We start with a 71-residue minibinder that lays its second and third helices against its target, a nuclear transport factor 2 family protein from Alphaproteobacteria.

The target: MTNDAKTREIRETIDSLITAGTTADLNGLNAIYHDDMKTHMIDTDGNLAQADKPAFIAMLKELIEGSAGIDNTWAEYNAIEAEGEKGHVLITRKVTLGGEARILVLSIDLVFEDARWQVVREVIFSRPNSELTVH

The starting design: SEFRRQLERFMSYLESRPSFTIEEAASLVRRLVRLIRDYREELGGDIDEDDAEFISSNFWSAILILFRRLQ

Folding the sequences together gives this model.
Amino acid sequence: MTNDAKTREIRETIDSLITAGTTADLNGLNAIYHDDMKTHMIDTDGNLAQADKPAFIAMLKELIEGSAGIDNTWAEYNAIEAEGEKGHVLITRKVTLGGEARILVLSIDLVFEDARWQVVREVIFSRPNSELTVH
Amino acid sequence: SEFRRQLERFMSYLESRPSFTIEEAASLVRRLVRLIRDYREELGGDIDEDDAEFISSNFWSAILILFRRLQ
């Protein structure tokens, strides 16, 4: 498989993850997140919070259900790279989670395992989306 | 305001706890989302900039506390 084909597959995988997250498709989330995945969330002071897959999915479920009917699919792929069986995505997303409009910048690591791309790490920086906070 | 006091009490509760189970954290996320949604509905969606910044800051802080203190 060429690197162009790998980056296309990685993009398709992240697009599917975004759709699963937007539609509260827990089976889709479970299929794409590797069982050993770790999420790292960093605040503006540099404080780190970490979660494993069960914790992240449980809390994400509540955030998504709190935003039912909101189109969270806006995304700009800043970088997609593949080397061997490893992938990396840098992506910017505009979402409403739990009723709060956020801009997320995510660094996502993937591995090709079990004949598919799976997410093994997300680093998430979140900030307010000022375009949607005041009318 | 009553909303600010309610959110501050919620945050104080989170900060007072050394740890949470996954079930507790999920329930607290749900409560936080409801608290904010109910306030936005009371105002018909017209939240001033100071309240919007207060909510946004506390929302993300709450999420980080809950993740950091999971058992």
């Amino acid at each position: 498989m060429t690197n162009d084909a790998k980056t296309r597959e990685i993009r398709e995988t992240i697009d599917s993850l975004i759709t699963a997250g937007t539609t509260a498709d827990l089976n889709g989330l479970n299929a794409i997140y590797h069982d050993d995945m770790k999420t790292h969330m960093i605040d503006t002071d540099g404080n780190l919070a970490q979660a494993d897959k069960p914790a992240f999915i449980a809390m994400l479920k509540e955030l998504i259900e709190g935003s039912a009917g909101i189109d969270n699919t806006w995304a700009e792929y800043n970088a997609i790279e593949a080397e061997g069986e490893k992938g990396h995505v840098l992506i910017t997303r505009k979402v409403t989670l739990g009723g709060e409009a956020r801009i997320l910048v995510l660094s996502i690591d993937l591995v090709f395992e079990d004949a598919r791309w799976q997410v093994v790490r997300e680093v998430i920086f979140s900030r307010p989306n000022s375009e949607l906070t005041v009318h | 305001s009553e909303f600010r006091r309610q959110l501050e009490r919620f945050m104080s509760y989170l900060e007072s706890r050394p740890s949470f189970t996954i079930e507790e954290a999920a329930s607290l996320v749900r409560r936080l989302v409801r608290l904010i949604r109910d306030y936005r509905e009371e105002l018909g969606g017209d939240i001033d900039e100071d309240d919007a910044e207060f909510i946004s800051s506390n929302f993300w802080s709450a999420i980080l506390i809950l993740f950091r203190r999971l058992q």

Every structure and outcome here is a computed prediction, with nothing measured at the bench.

The binder's helix 2 follows the target helix carrying A55, M59, E62 and L63. Helix 3 reaches across to the target's strands, around M41 and R102. Each round makes one or more swaps in the current lead, the best binder so far.

Round 1 is F59->I in helix 3, where the phenylalanine touches the target's L63, G98 and E100. The swap is predicted to be tolerated, but brings no gain and is not kept. Isoleucine meets target L97 instead, perhaps trading one greasy contact for another.

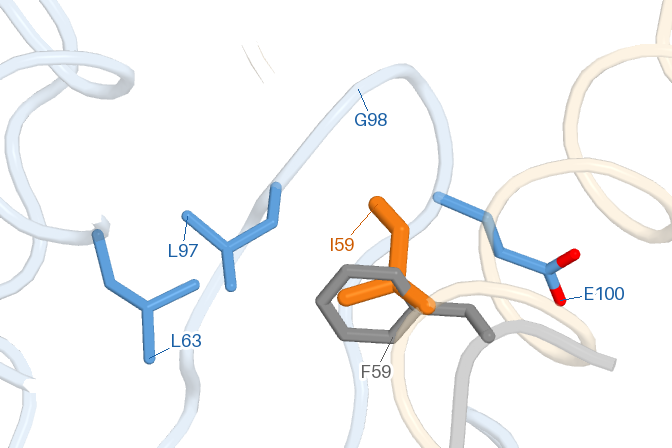
F59->I, with the old side chain gray, the new one orange, and target L63, L97, G98 and E100 blue. Dashes in these pictures mark polar contacts in a single prediction; the text follows the consensus of the predictions, so the two can differ.

Next comes I63->Y, at a helix 3 residue that only grazes target M59 and L63. The modelled interaction gets weaker. The binder sits differently, with tyrosine against target F125, which suggests the ring does not fit the original arrangement.

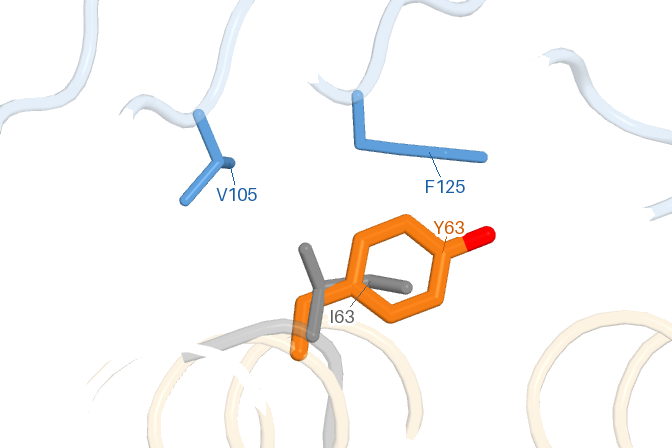
I63->Y near target V105 and F125, with the old binder laid onto the new pose.

Round 3 combines A52->G, S56->G and F67->L in helix 3. A52 has no steady partner, S56 hydrogen-bonds to target R102, and F67 nestles among target M41, A51, F56 and M59. Together they are predicted to impair binding. The hydrogen bond goes, and leucine touches target M41, A49 and M59. Glycines may also loosen the helix, but we cannot separate these effects.

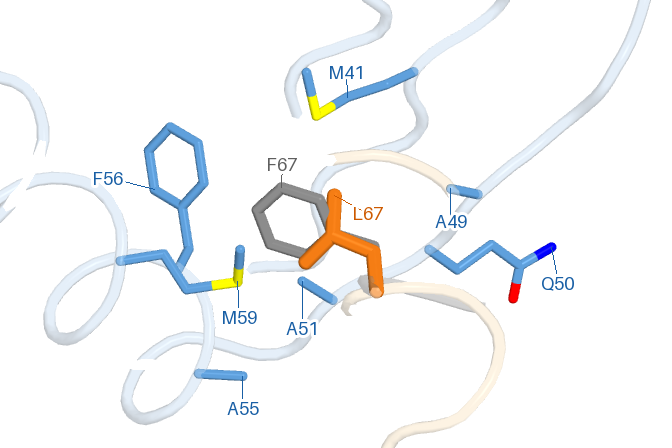
F67->L among target M41, A49, A51, F56 and M59.

In round 4 we have V33->L, F67->H and L70->V. V33 rests on target G98, F67 on the patch around target M41 and M59, and L70 on target A55. The set is predicted to be severely damaging. No reliable placement emerges, so there are no new contacts to read. Polar histidine in a greasy patch is one suspect.

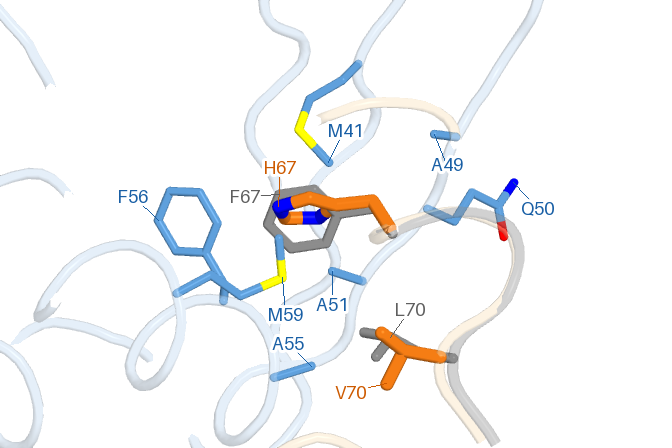
F67->H and L70->V, laid onto the earlier pose near target M41, A55, F56 and M59.

Round 5, I47->V, trims a loop residue with no lasting target contact. Predicted binding is about the same, and the current lead stays. Valine finds no partner either.

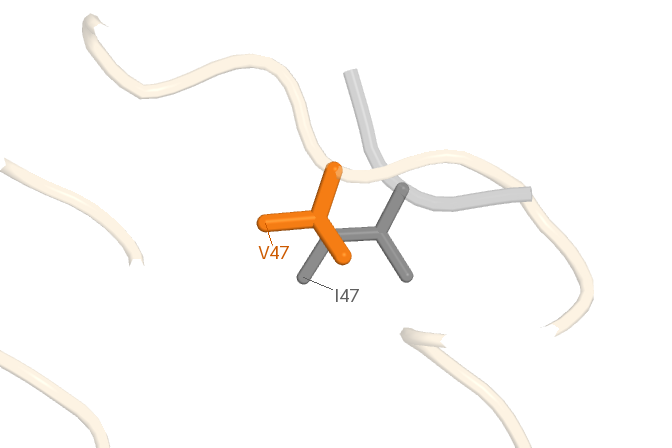
I47->V, with no target residue close enough to draw.

Round 6 brings V33->Q, W60->D and F67->L. Alongside V33 at target G98 and F67 in its patch, this changes a tryptophan lying against target M41, R102 and S126. The modelled interaction weakens. Glutamine hydrogen-bonds to the backbone of target E62, aspartate forms a salt bridge with R102, and leucine touches A49, A51 and M59. The new polar links may not repay the lost aromatic surface.

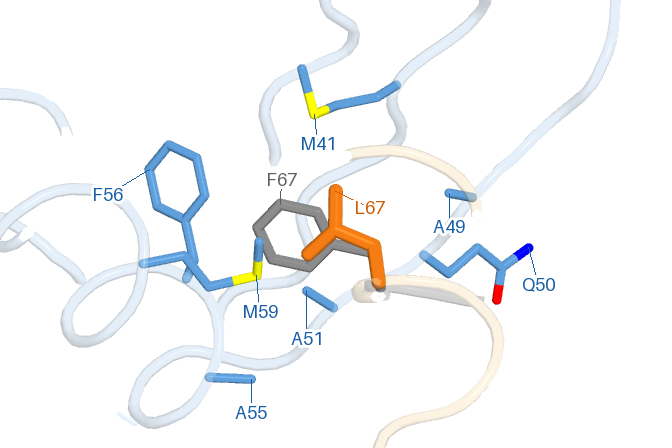
F67->L beside target M41, A49, A51, F56 and M59.

For round 7, take R40->K, F59->L and R68->M. R40 forms a salt bridge with target E100, F59 touches target L63, G98 and E100, and R68 leans on target A49. The trio is predicted to be tolerated, without displacing the current lead. Lysine keeps the bridge and bonds to the target's G99 backbone, leucine shifts to L97, and methionine covers L48 and A49. Gains and losses may cancel.

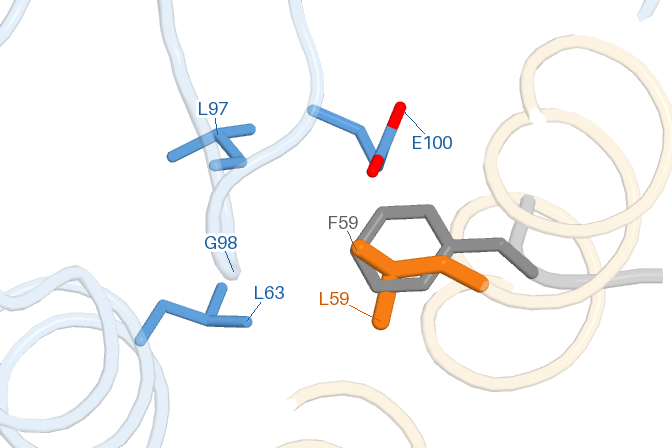
F59->L with target L63, L97, G98 and E100.

Round 8 tries V33->I, R40->K and L64->M. On the target, the valine touches G98, the arginine pairs with E100, and the helix 3 leucine meets M41 and D43. The modelled interaction gets stronger, and this becomes the current lead. Isoleucine adds target G66, lysine adds the G99 backbone bond, and methionine extends to L48 and A49. Broader packing is a plausible reason, though no single swap can take the credit.

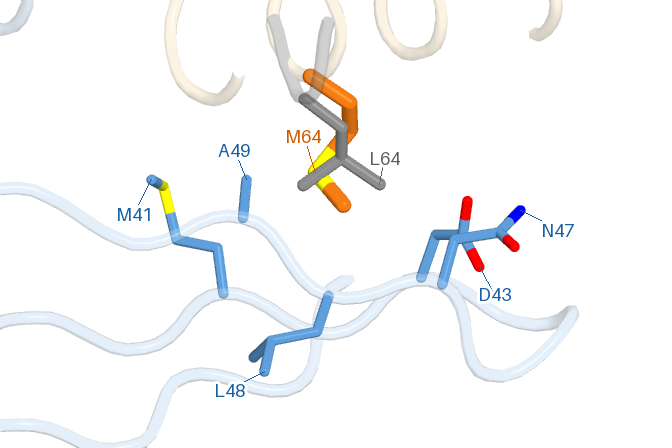
L64->M with target M41, D43, N47, L48 and A49.

Round 9 is A52->Q, at an alanine that now touches target V134. Predicted binding hardly moves, so alanine stays. Glutamine hydrogen-bonds to target E100 while binder S56 loses its bond to target R102, possibly an even exchange.

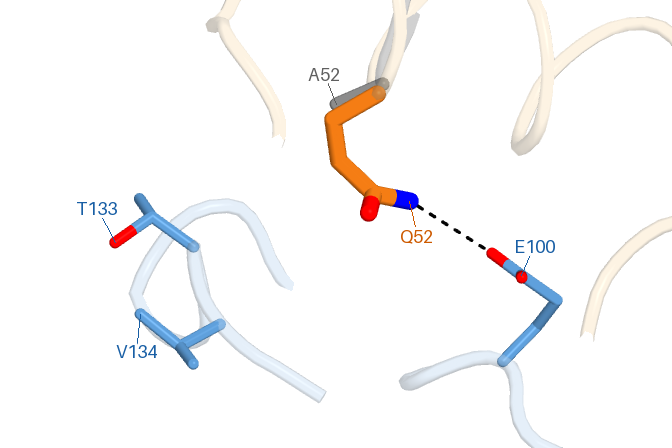
A52->Q near target E100, T133 and V134.

In round 10, V29->L changes a helix 2 residue resting against target M59 and E62. It is predicted to improve binding and is carried forward. Leucine retains those partners and also reaches target L63, so its extra length probably fills the space between the helices better.

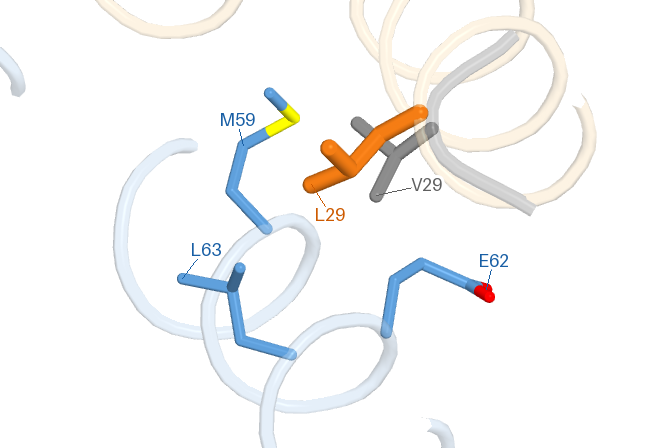
V29->L facing target M59, E62 and L63.

One turn away, round 11 makes A25->V, where alanine touches target M59. The modelled interaction gets much weaker. Valine still meets M59, but binder I22 loses target A55. A branched side chain may wedge apart helices that need to sit close.

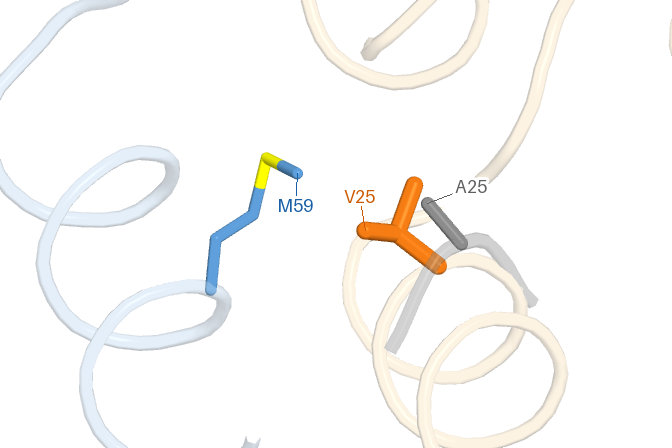
A25->V beside target M59.

Round 12 puts I22->T, A25->L and I33->F into helix 2. The old residues touch target P54 and A55, M59, and L63 and G98, respectively. These swaps are predicted to impair binding greatly. Threonine has no steady partner, leucine merely brushes target A55, and phenylalanine lies on E62 and L63. Binder L29, F59 and L66 also lose contacts, as though added bulk disturbs the fit, but the blame cannot be divided.

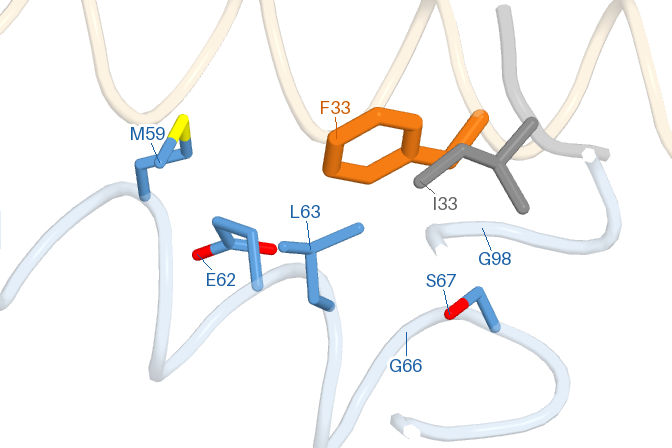
I33->F near target E62, L63, G66 and G98.

Round 13, L70->I, alters a loop residue near the binder's tail that only skims target A55. The swap is predicted to be advantageous, and joins the current lead. Isoleucine settles against target A55 and M59. Since the two side chains are the same size, shape is the likely explanation.

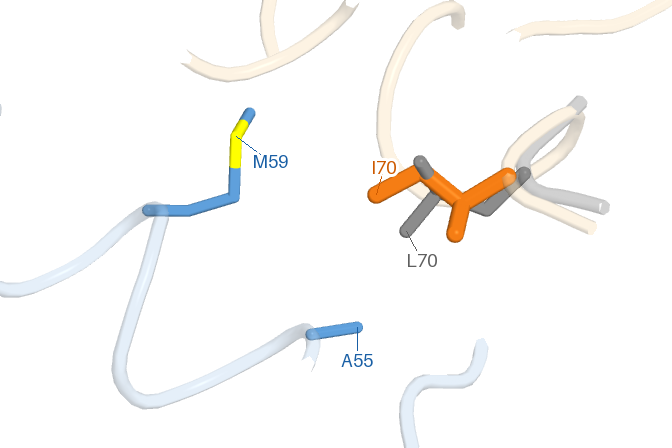
L70->I with target A55 and M59.

Round 14 is S27->G, at a helix 2 position with no regular target partner. The modelled interaction is essentially unchanged, and serine is retained. Glycine makes no steady contact either.

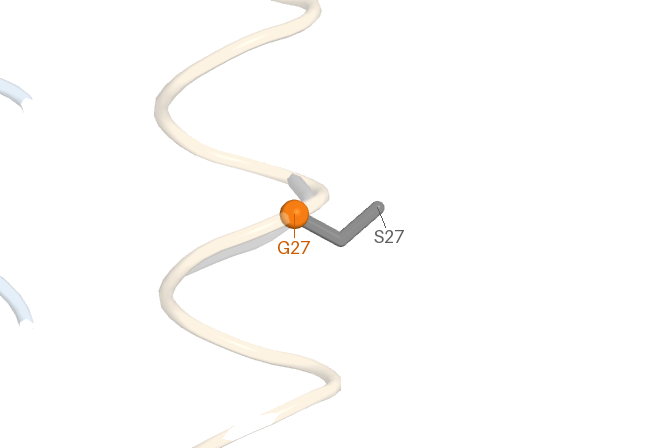
S27->G, with no target residue within drawing range.

Round 15 takes F67->L alone, replacing the ring that touches target M41, A51, F56 and M59. It is predicted to be tolerated, though not adopted. Leucine holds on to M41 and M59, apparently enough. This points toward the accompanying swaps in rounds 3 and 6, although the current lead has changed since then.

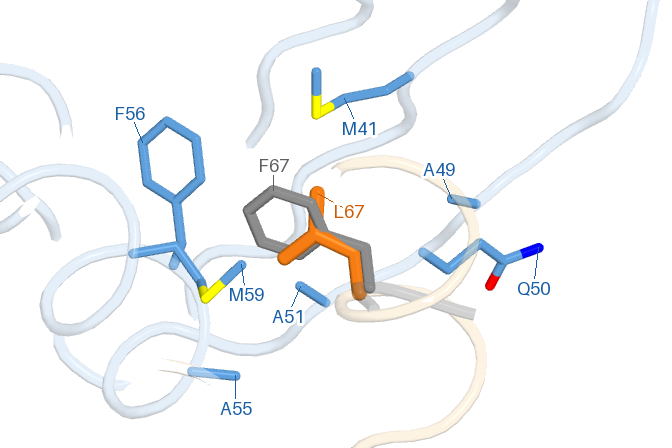
F67->L among target M41, A51, F56 and M59.

Round 16 returns to A25->V, with alanine still against target M59 and binder I70 now in place. The prediction is that it impairs binding. Valine keeps M59, but binder L66 and I70 lose it, despite new contacts elsewhere. Crowding again seems likely.

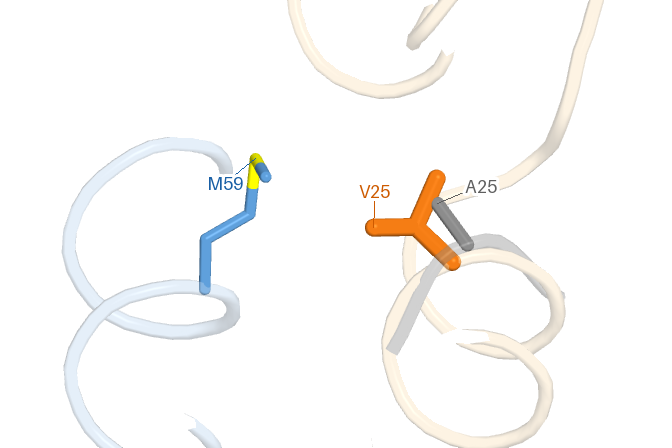
A25->V next to target M59.

In round 17, F67->M replaces the ring lying on target M41, A51, F56 and M59. Predicted binding holds level, and the current lead stands. Methionine reaches the same partners, suggesting that a flexible nonpolar chain can substitute for an aromatic one.

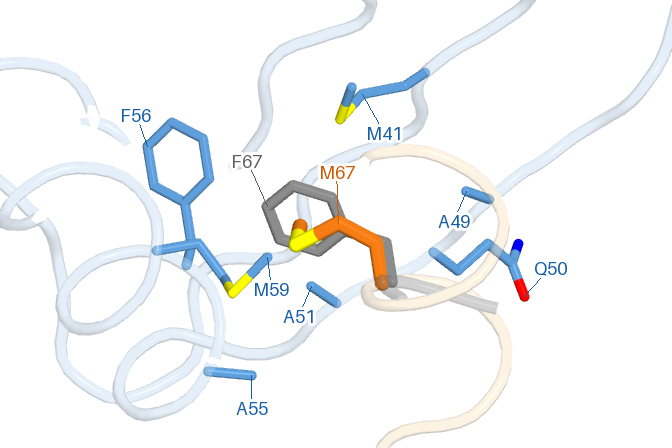
F67->M with target M41, A51, F56 and M59.

Round 18 makes F67->N in that same patch. The modelled interaction becomes far weaker, and the binder cannot be placed with confidence. Given the leucine and methionine results, asparagine is probably too polar and too short for this surface.

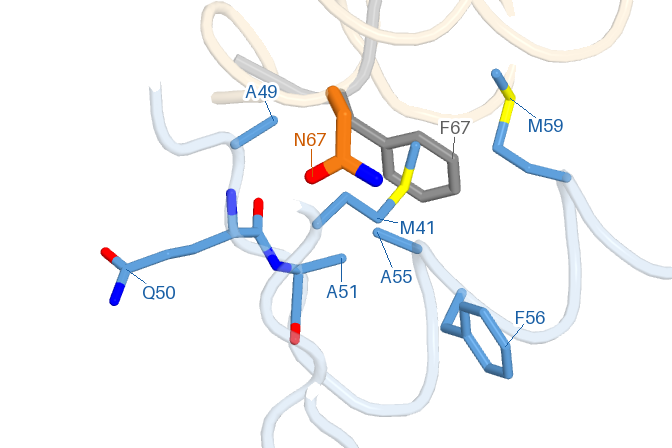
F67->N, laid onto the earlier pose near target M41, A51, F56 and M59.

Round 19 combines A52->Q, S56->D and S61->A in helix 3. Only S56 has a steady partner, through its hydrogen bond to target R102. The combination is predicted to be tolerated and is not carried forward. Glutamine bonds to target E100 and touches T133. Aspartate bonds to R102 through its own backbone and meets P128, but puts negative charge near E100, which may offset any gain.

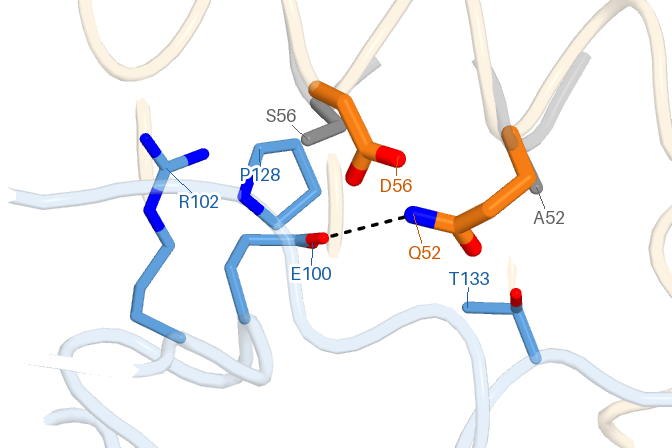
S56->D and A52->Q near target E100, R102, P128 and T133.

The best design is therefore the one from round 13, carrying V29->L, V33->I, R40->K, L64->M and L70->I. Its interface is confidently modelled, and its predicted binding is far better than at the start.

Its sequence: SEFRRQLERFMSYLESRPSFTIEEAASLLRRLIRLIRDYKEELGGDIDEDDAEFISSNFWSAIMILFRRIQ

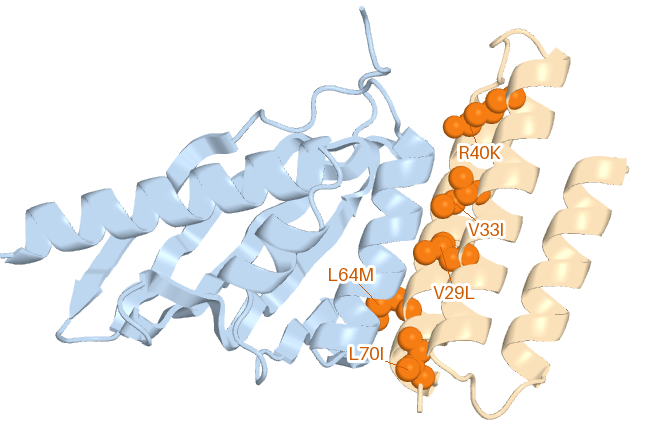
The whole final complex, with the target pale blue, the binder pale orange, and side chains that differ from the start as orange spheres.

So what does this target want? The predictions favor a closely fitted hydrophobic face over its A55, M59, L63 and M41. On the binder, that means leucine at 29, isoleucine at 70, a small alanine at 25, and a sizeable nonpolar residue at 67, where phenylalanine, leucine and methionine all serve. Binder I33, K40 and M64 are favored as a group. Around them, binder I22 and W60 add packing, though neither was changed alone, and R30 and K40 pair with the target's E62 and E100. Binder position 59 accepts other nonpolar residues.

The predictions disfavor extra bulk at binder position 25, tyrosine at 63 and a small polar residue at 67. They also give little reason to chase new hydrogen bonds around position 52, since the clearest gains come from modest changes in the shape of nonpolar side chains.